Nanobody replacements at the Cupin 2 barrel domain

Target, Cupin 2 conserved barrel domain-containing protein: MMKVEPKQFGKLNGSLYSFEEVGDTLPMHDHSEGGVHVTFILSGSFRIHGGGWEMVSKAGAFIDWEPGQFHEFIALEPNSRCLNVLKNVLPIVEPFPPGA

Starting binder, a 125-residue nanobody: DVQLVESGGGLVNPGGSLRLSCAASGRTFGINAMGWFRQAPGKEREFVVAILRNGDIIDAVSLEGRFTISRDNAKNTVYLQINSLRPEDTAVYYCASARRSSVLAALRPDGYDYWGQGTLVTVSS

In silico complex, binder last:
């Protein structure tokens, strides 16, 4: 069974996904509505599918998603967990130049 | 600066196997992803497989598991094992390296900073 727990990190919102059993799935979805997020693999491992690609990712990895990229997570170990954190959608700029 | 040199291409029969090599030199400590792409005549460069610094491997599903990447960190070399070769696998195969460790950038040619010259694989019909 897959569970979702909302999490809050200051002004950033996220969701902790807990996958109890092998094969528990976060179904294929995307973030085409302009929200972007990063997924941190906290424990266990996952098979991850996208449009025409796949990978296996284990605890310690993170994945930086772009809008419109379909993906699906399938737990490969019991009690696998990942954390999604919604990113600010502002353009990426350096706060100030190096050496300033 | 990273220099990439592919080798191992050639003419093979359908159903055969071939191993390609890509040796990296120069500022190799900055390599965070290496990937293989291919380009058949009249087609765009196509993603084949990539390996990230942490060892995670990203596969193209359409290639049905016939393409396997491996890495020898001591030699700064990646390999592409191609099995069950088909005439449609005829292409120039390119090795590429990236300074970024981004899963999604590894899927696209514009995510890579350095490219080899390519090695031709021809599968006879």
């Amino acid at each position: 069974m897959m569970k979702v727990e909302p999490k809050q990190f200051g002004k950033l919102n996220g969701s902790l996904y807990s996958f109890e059993e092998v094969g528990d799935t976060l179904p294929m979805h995307d973030h085409s509505e302009g929200g972007v997020h990063v997924t941190f693999i906290l424990s266990g491992s996952f098979r991850i599918h996208g449009g025409g690609w796949e990978m296996v990712s284990k605890a310690g990895a993170f994945i930086d998603w772009e809008p419109g990229q379909f993906h699906e997570f399938i737990a490969l170990e019991p009690n696998s967990r990942c954390l999604n954190v919604l990113k600010n959608v502002l353009p990426i700029v350096e706060p100030f130049p190096p050496g300033a | 600066d990273v220099q990439l040199v592919e080798s191992g291409g050639g003419l093979v029969n359908p159903g055969g196997s071939l191993r390609l090599s890509c040796a990296a030199s120069g500022r190799t400590f900055g390599i965070n992803a290496m990937g293989w792409f291919r380009q058949a005549p009249g087609k765009e460069r196509e993603f084949v497989v990539a390996i990230l610094r942490n060892g995670d491997i990203i596969d193209a599903v359409s290639l049905e598991g016939r393409f396997t990447i491996s890495r020898d960190n001591a030699k700064n070399t990646v390999y592409l094992q191609i099995n069950s070769l088909r005439p449609e696998d005829t292409a120039v195969y390119y090795c590429a390296s990236a300074r970024r460790s981004s899963v999604l950038a590894a899927l696209r040619p514009d995510g890579y900073d350095y490219w080899g010259q390519g090695t031709l694989v021809t599968v006879s019909s």

The site spans target strands Trp53 to Ser57 and Ala61 to Trp65, with their adjoining loops. Numbering is sequential along each chain, with no antibody scheme. All structures and outcomes here are predictions, with no measured affinities behind them.

At the start, the binder's CDR2 and framework lie along the first strand: Asp56 hydrogen-bonds to target Ser57, Ile58 rests against Trp53 and Met55, and Asp59 and Val61 pair backbones with Glu54 and Gly52. From CDR3, Val103, Leu104 and Leu107 supply nonpolar contacts, and Arg108 forms a salt bridge with target Glu66. Every replacement below is in the binder, and the starting design is the first lead.

Round 1 changes aspartate 59 to tyrosine, serines 101 and 102 to threonine, and leucine 104 to arginine, and predicted binding gets better. Tyr59 keeps the backbone bond to target Glu54 and adds side-chain contact. Thr101 stays clear of the target, but Thr102 now meets Asp64 and hydrogen-bonds to Glu66. Leu104 lay against target Trp65 and Gln69, whereas Arg104 forms a salt bridge with Glu66 and a backbone hydrogen bond to Gln69. Hydroxyl and positive groups plausibly suit this acidic patch, though the credit cannot be divided. The variant becomes the current lead.

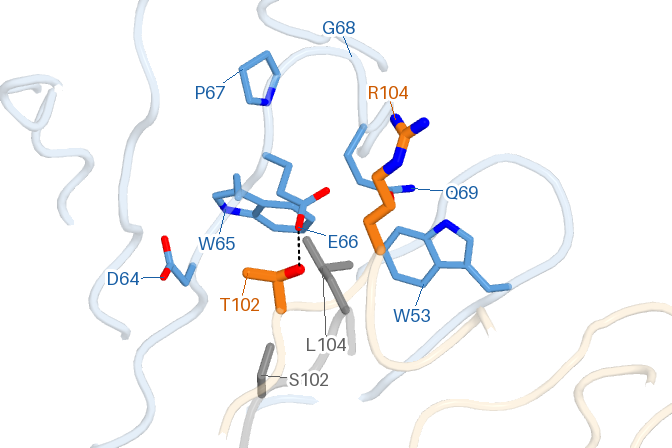
Leucine 104 to arginine and serine 102 to threonine near target Asp64, Glu66 and Gln69, with old side chains gray, new ones orange and target residues blue. Throughout, dashed lines are the polar contacts of just the one model drawn; the text follows the consensus of the predictions, so the two can differ.

Under round 2, isoleucine 57 to asparagine with arginine 100 to tyrosine, interaction with the target is predicted to be disfavoured. Position 57 only grazes target Glu54 to Val56 either way. Tyr100 gains a hydrogen bond to Asp64 where arginine had no lasting contact, so the contacts do not explain the decline. Losing a positive charge near an acidic surface may contribute. The lead is unchanged.

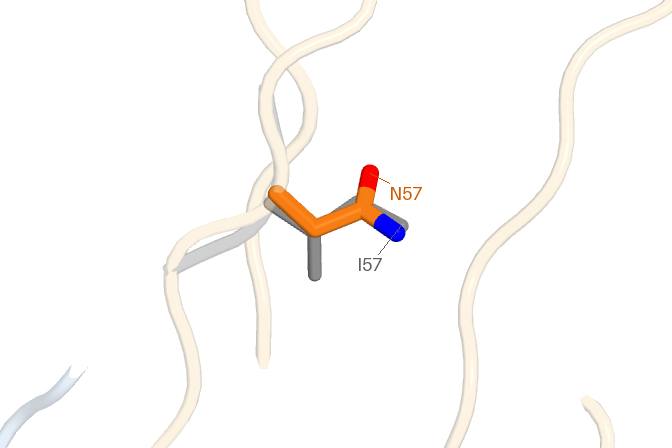
Isoleucine 57 to asparagine, with no target residue close enough to draw.

With round 3's isoleucine 57 to glutamine, isoleucine 58 to tyrosine, valine 103 to tyrosine and arginine 104 to leucine, the binder may well bind far less avidly, as modelled. No reliable pose emerges, and the variant is dropped. Ile58 and Val103 both sat against target Trp53, where larger rings might not fit, and leucine cannot keep the salt bridge to Glu66.

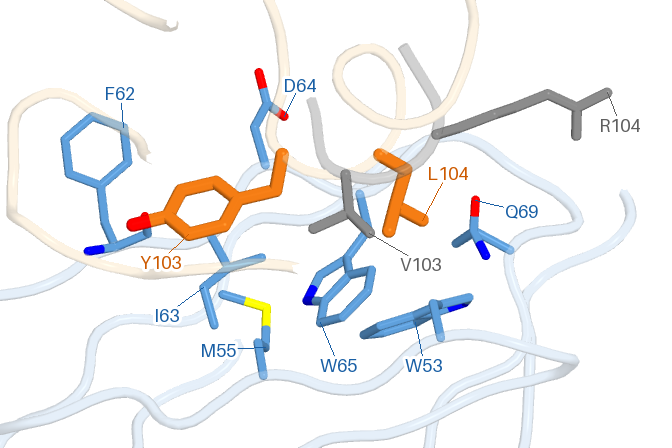
Valine 103 to tyrosine and arginine 104 to leucine, laid onto the earlier design's pose near target Trp53, Trp65 and Gln69.

When it comes to round 4, aspartate 56 to threonine, isoleucine 57 to phenylalanine, isoleucine 58 to glutamine and threonine 102 to tyrosine, predicted binding gets much worse. The binder's placement is too uncertain to read new contacts. The set puts at risk the hydrogen bonds to target Ser57 and Glu66 and the nonpolar cover on Trp53 and Met55. The current lead stays.

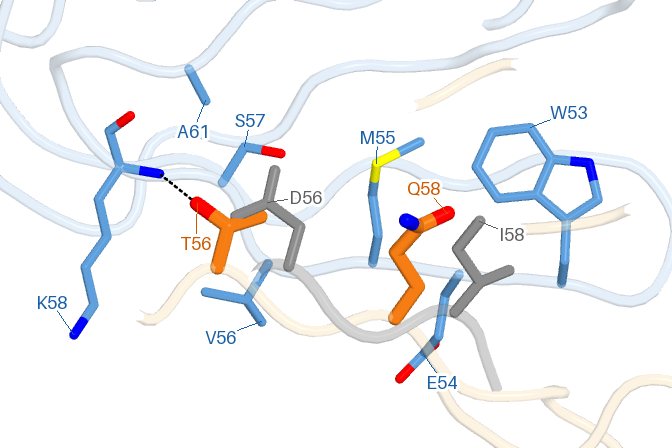
Aspartate 56 to threonine and isoleucine 58 to glutamine beside target Trp53, Met55 and Ser57.

Under round 5, aspartate 56 to glutamate, isoleucine 58 to threonine, tyrosine 59 to tryptophan and leucine 107 to serine, the predicted interaction is strongly disfavoured. Again there is no dependable pose. Ile58 and Leu107 both leaned on target Trp53, and small hydroxyl side chains would probably cover its ring poorly, though no replacement is isolated. None is kept.

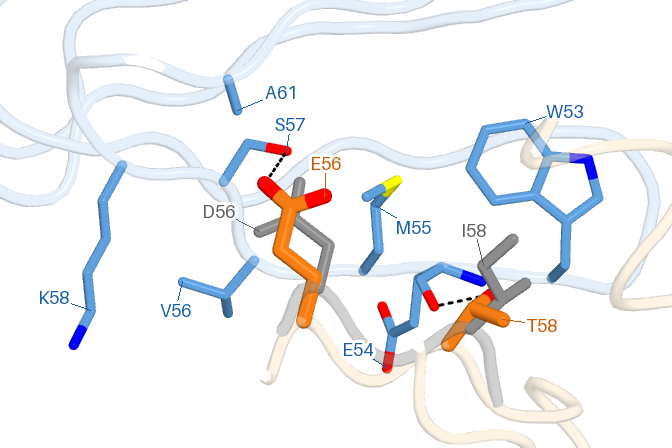
Aspartate 56 to glutamate and isoleucine 58 to threonine near target Trp53, Met55, Ser57 and Ala61.

With tyrosine 59 to valine in round 6, the binder is expected to bind about as before. Valine keeps both the backbone bond and the contact with target Glu54, suggesting that an aromatic ring is unnecessary here. The current lead retains tyrosine.

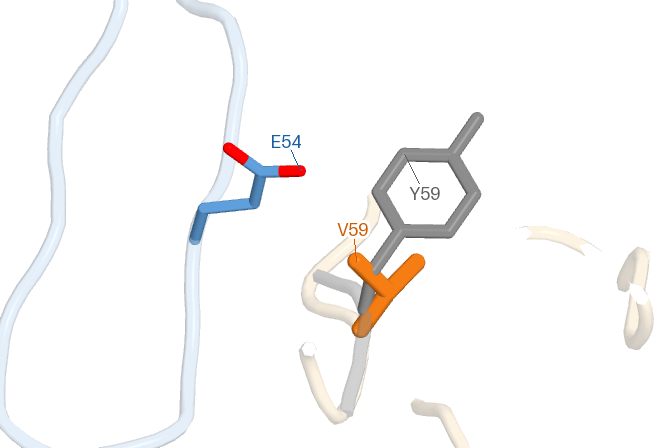
Tyrosine 59 to valine beside target Glu54.

For round 7, isoleucine 57 to proline with leucine 107 to histidine, predicted binding gets much worse. The model finds no convincing pose. Proline lacks a backbone NH and could distort the segment that pairs with the target strand, while histidine is a more polar partner for target Trp53 than leucine. Either could be responsible, and both are discarded.

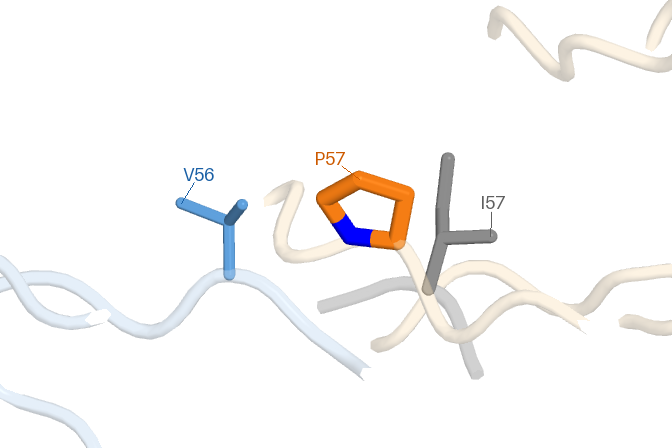
Isoleucine 57 to proline near target Val56.

Under round 8, leucine 52 to phenylalanine, isoleucine 57 to lysine, arginine 100 to tryptophan and alanine 105 to tyrosine, interaction is computed to be strongly disfavoured. Positions 52 and 57 still only brush the target, and 100 and 105 have no persistent contact. Elsewhere, Thr102 loses target Glu66 and Asp56 loses Met55, while Val103 picks up Met55 and Ile63. The larger side chains may disturb the loops indirectly. The lead holds.

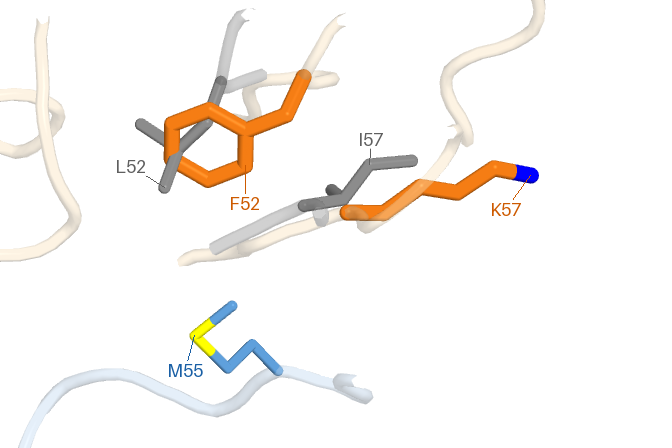
Isoleucine 57 to lysine and leucine 52 to phenylalanine near target Met55.

With aspartate 56 to glutamate alone in round 9, the binder is predicted to bind more avidly. Glu56 keeps the hydrogen bond to target Ser57 and the contact with Met55, and now reaches Ala61 on the second strand. Binder Asn54 also settles against Phe62, and Thr101 and the Val103 backbone hydrogen-bond to Asp64. The extra methylene seems to improve the fit at unchanged charge, which suggests round 5's loss came from its other replacements. This becomes the current lead.

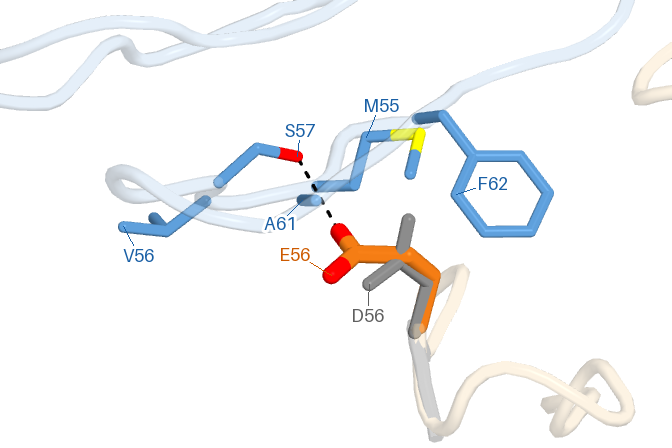
Aspartate 56 to glutamate near target Met55, Ser57 and Ala61, with the old binder laid onto the new pose.

As for round 10, arginine 99 to serine, predicted binding stays about where it was. Neither side chain holds a steady contact with the target, so this particular charge appears dispensable. The lead keeps Arg99.

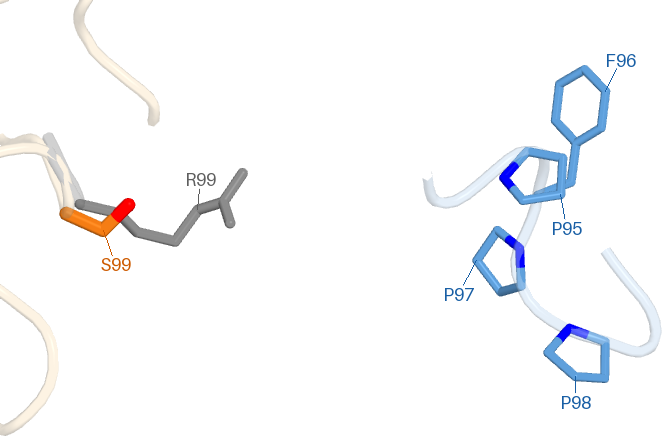
Arginine 99 to serine, with target Pro95, Phe96, Pro97 and Pro98.

Under round 11, arginine 104 to isoleucine, the modelled interaction is disfavoured. Isoleucine still touches target Glu66 and Gln69 but cannot form the salt bridge. Binder Arg108 takes up a bridge to Glu66, yet Asn54 loses Phe62 and Glu56 loses Ala61. This single replacement suggests that nonpolar contact is a poor substitute for arginine beside the acidic loop, and Arg104 stays.

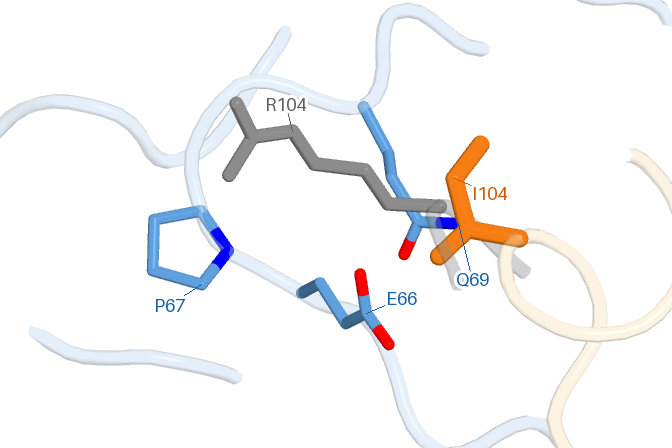
Arginine 104 to isoleucine near target Glu66, Pro67 and Gln69.

With round 12's tyrosine 59 to aspartate, arginine 99 to glutamate, threonine 101 to proline and arginine 104 to leucine, the binder is expected to bind far less avidly. Asp59 keeps its backbone bond and Glu99 makes no steady contact, but Pro101 gives up the hydrogen bond to target Asp64. Both Arg104's and Arg100's salt bridges to Glu66 disappear, as does Asn54's hold on Phe62. A more negative binder probably suits this acidic site badly. The lead is unchanged.

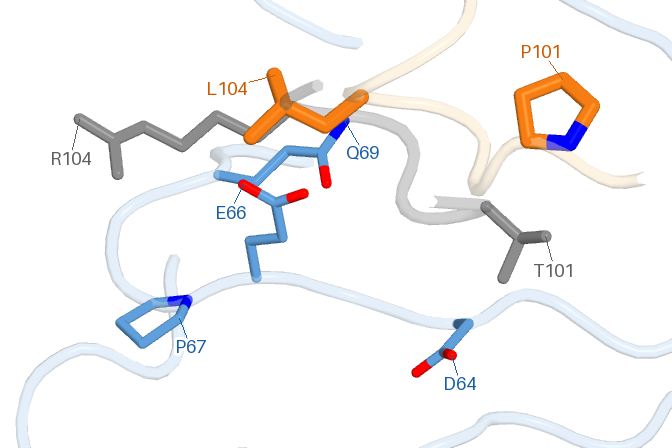
Arginine 104 to leucine and threonine 101 to proline near target Asp64, Glu66 and Gln69.

When it comes to round 13, phenylalanine 29 to serine, glutamate 56 to aspartate, tyrosine 59 to aspartate and arginine 99 to serine, predicted binding gets much worse. Asp56 still bonds to target Ser57 but no longer reaches Ala61, and Asn54 stops resting on Phe62. Positions 29 and 99 make no steady target contact. These modest changes hardly explain so large a drop; Asp59 may repel target Glu54, or Phe29 may support the binder's own CDR1. The variant is set aside.

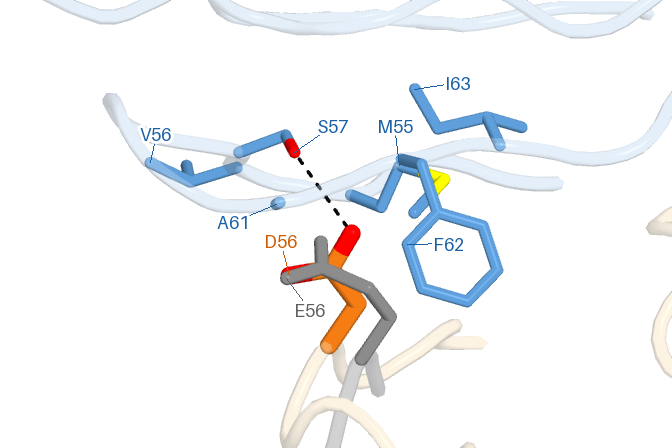
Glutamate 56 to aspartate near target Met55, Ser57, Ala61 and Phe62.

Under round 14, threonine 102 to asparagine with valine 103 to isoleucine, interaction is predicted to be disfavoured. Asn102 keeps the hydrogen bond to target Glu66 but leaves Asp64. Ile103 still meets Trp53 and Trp65 but loses Gln69 and the backbone bond to Asp64. Thr101's bond to Asp64 and Arg100's bridge to Glu66 also go, hinting that this stretch has little room for larger residues. Neither replacement is kept.

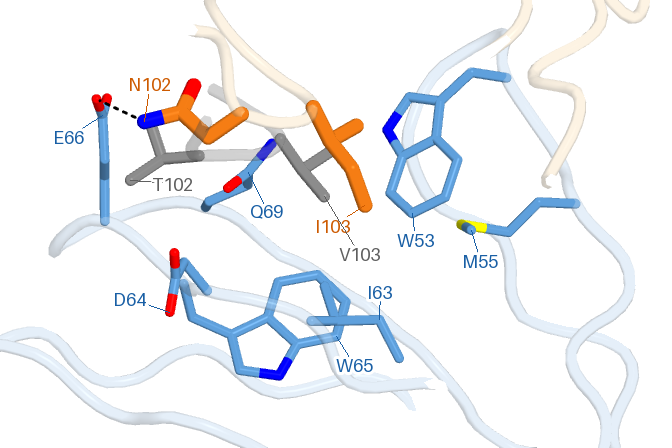
Valine 103 to isoleucine and threonine 102 to asparagine near target Trp53, Asp64, Trp65 and Glu66.

With threonine 102 to lysine in round 15, the binder may well bind less avidly, according to the prediction. Lysine still lies against target Asp64 and Glu66, but loses the hydrogen bond to Glu66 and brings its charge close to target Lys87. Thr101 and Val103 lose their bonds to Asp64. Positive charge therefore seems to help only where it is well placed, and Thr102 stays.

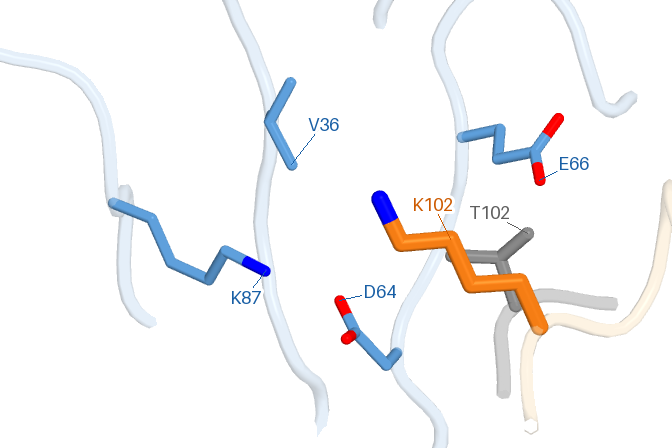
Threonine 102 to lysine near target Asp64, Glu66 and Lys87.

For round 16, tyrosine 59 to valine with alanine 98 to serine, predicted binding gets better. Val59 keeps the backbone bond to target Glu54 and adds side-chain contact, while position 98 stays off the target and Val103 loses Gln69. Valine alone made little difference on the earlier lead in round 6, so Ser98 or the newer background may matter, but the contacts do not settle this. Both replacements are carried forward.

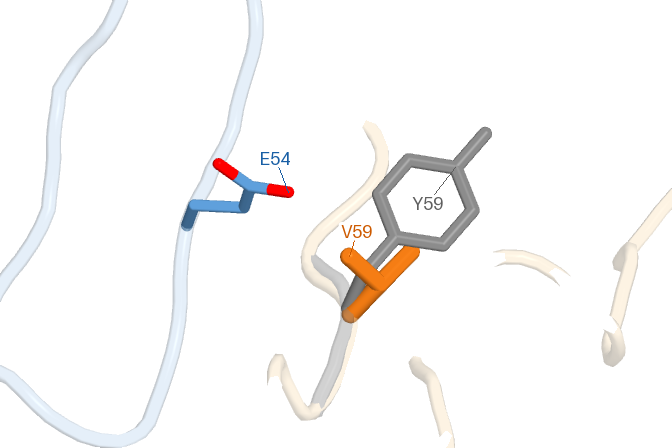
Tyrosine 59 to valine next to target Glu54.

The round 16 design is the best overall, with a confidently modelled interface and far better predicted binding than the start. It carries Glu56, Val59, Ser98, Thr101, Thr102 and Arg104.

Final binder: DVQLVESGGGLVNPGGSLRLSCAASGRTFGINAMGWFRQAPGKEREFVVAILRNGEIIVAVSLEGRFTISRDNAKNTVYLQINSLRPEDTAVYYCASSRRTTVRAALRPDGYDYWGQGTLVTVSS

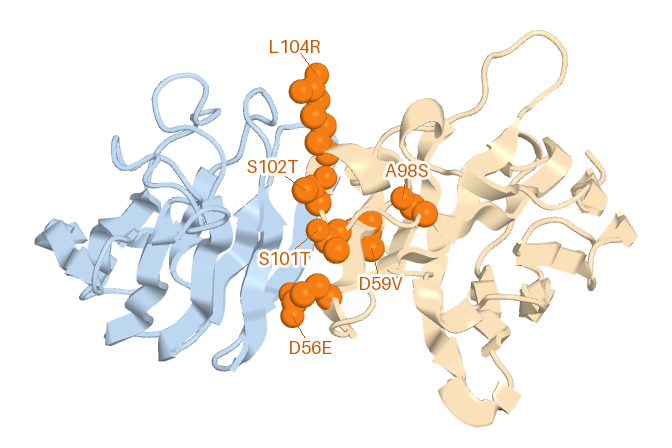
The whole final complex, with the target pale blue, the binder pale orange and side chains that differ from the start as orange spheres.

Against this target, the predictions favor a binder that pairs backbones at both strands, through Val59 and Val61 with target Glu54 and Gly52, and through Val103 with Asp64. Position 59 accepts valine or tyrosine. Aliphatic side chains at 58, 103 and 107 cover target Trp53 and its neighbours, though they were only ever replaced alongside other changes. Glutamate is preferred to aspartate at 56, where it reaches Met55, Ser57 and Ala61, with binder Asn54 holding Phe62 nearby.

At target Asp64 and Glu66, the predictions favor small hydroxyl side chains at 101 and 102, flanked by arginines. In the final model Arg100 makes the salt bridge to Glu66, while Arg104 lies against Glu66 and Gln69 and hydrogen-bonds to the Pro67 backbone. They argue against lysine at 102 and a nonpolar residue at 104 and, less firmly, against added negative charge at 59 and 99, proline in the contact segments, and polar replacements facing Trp53.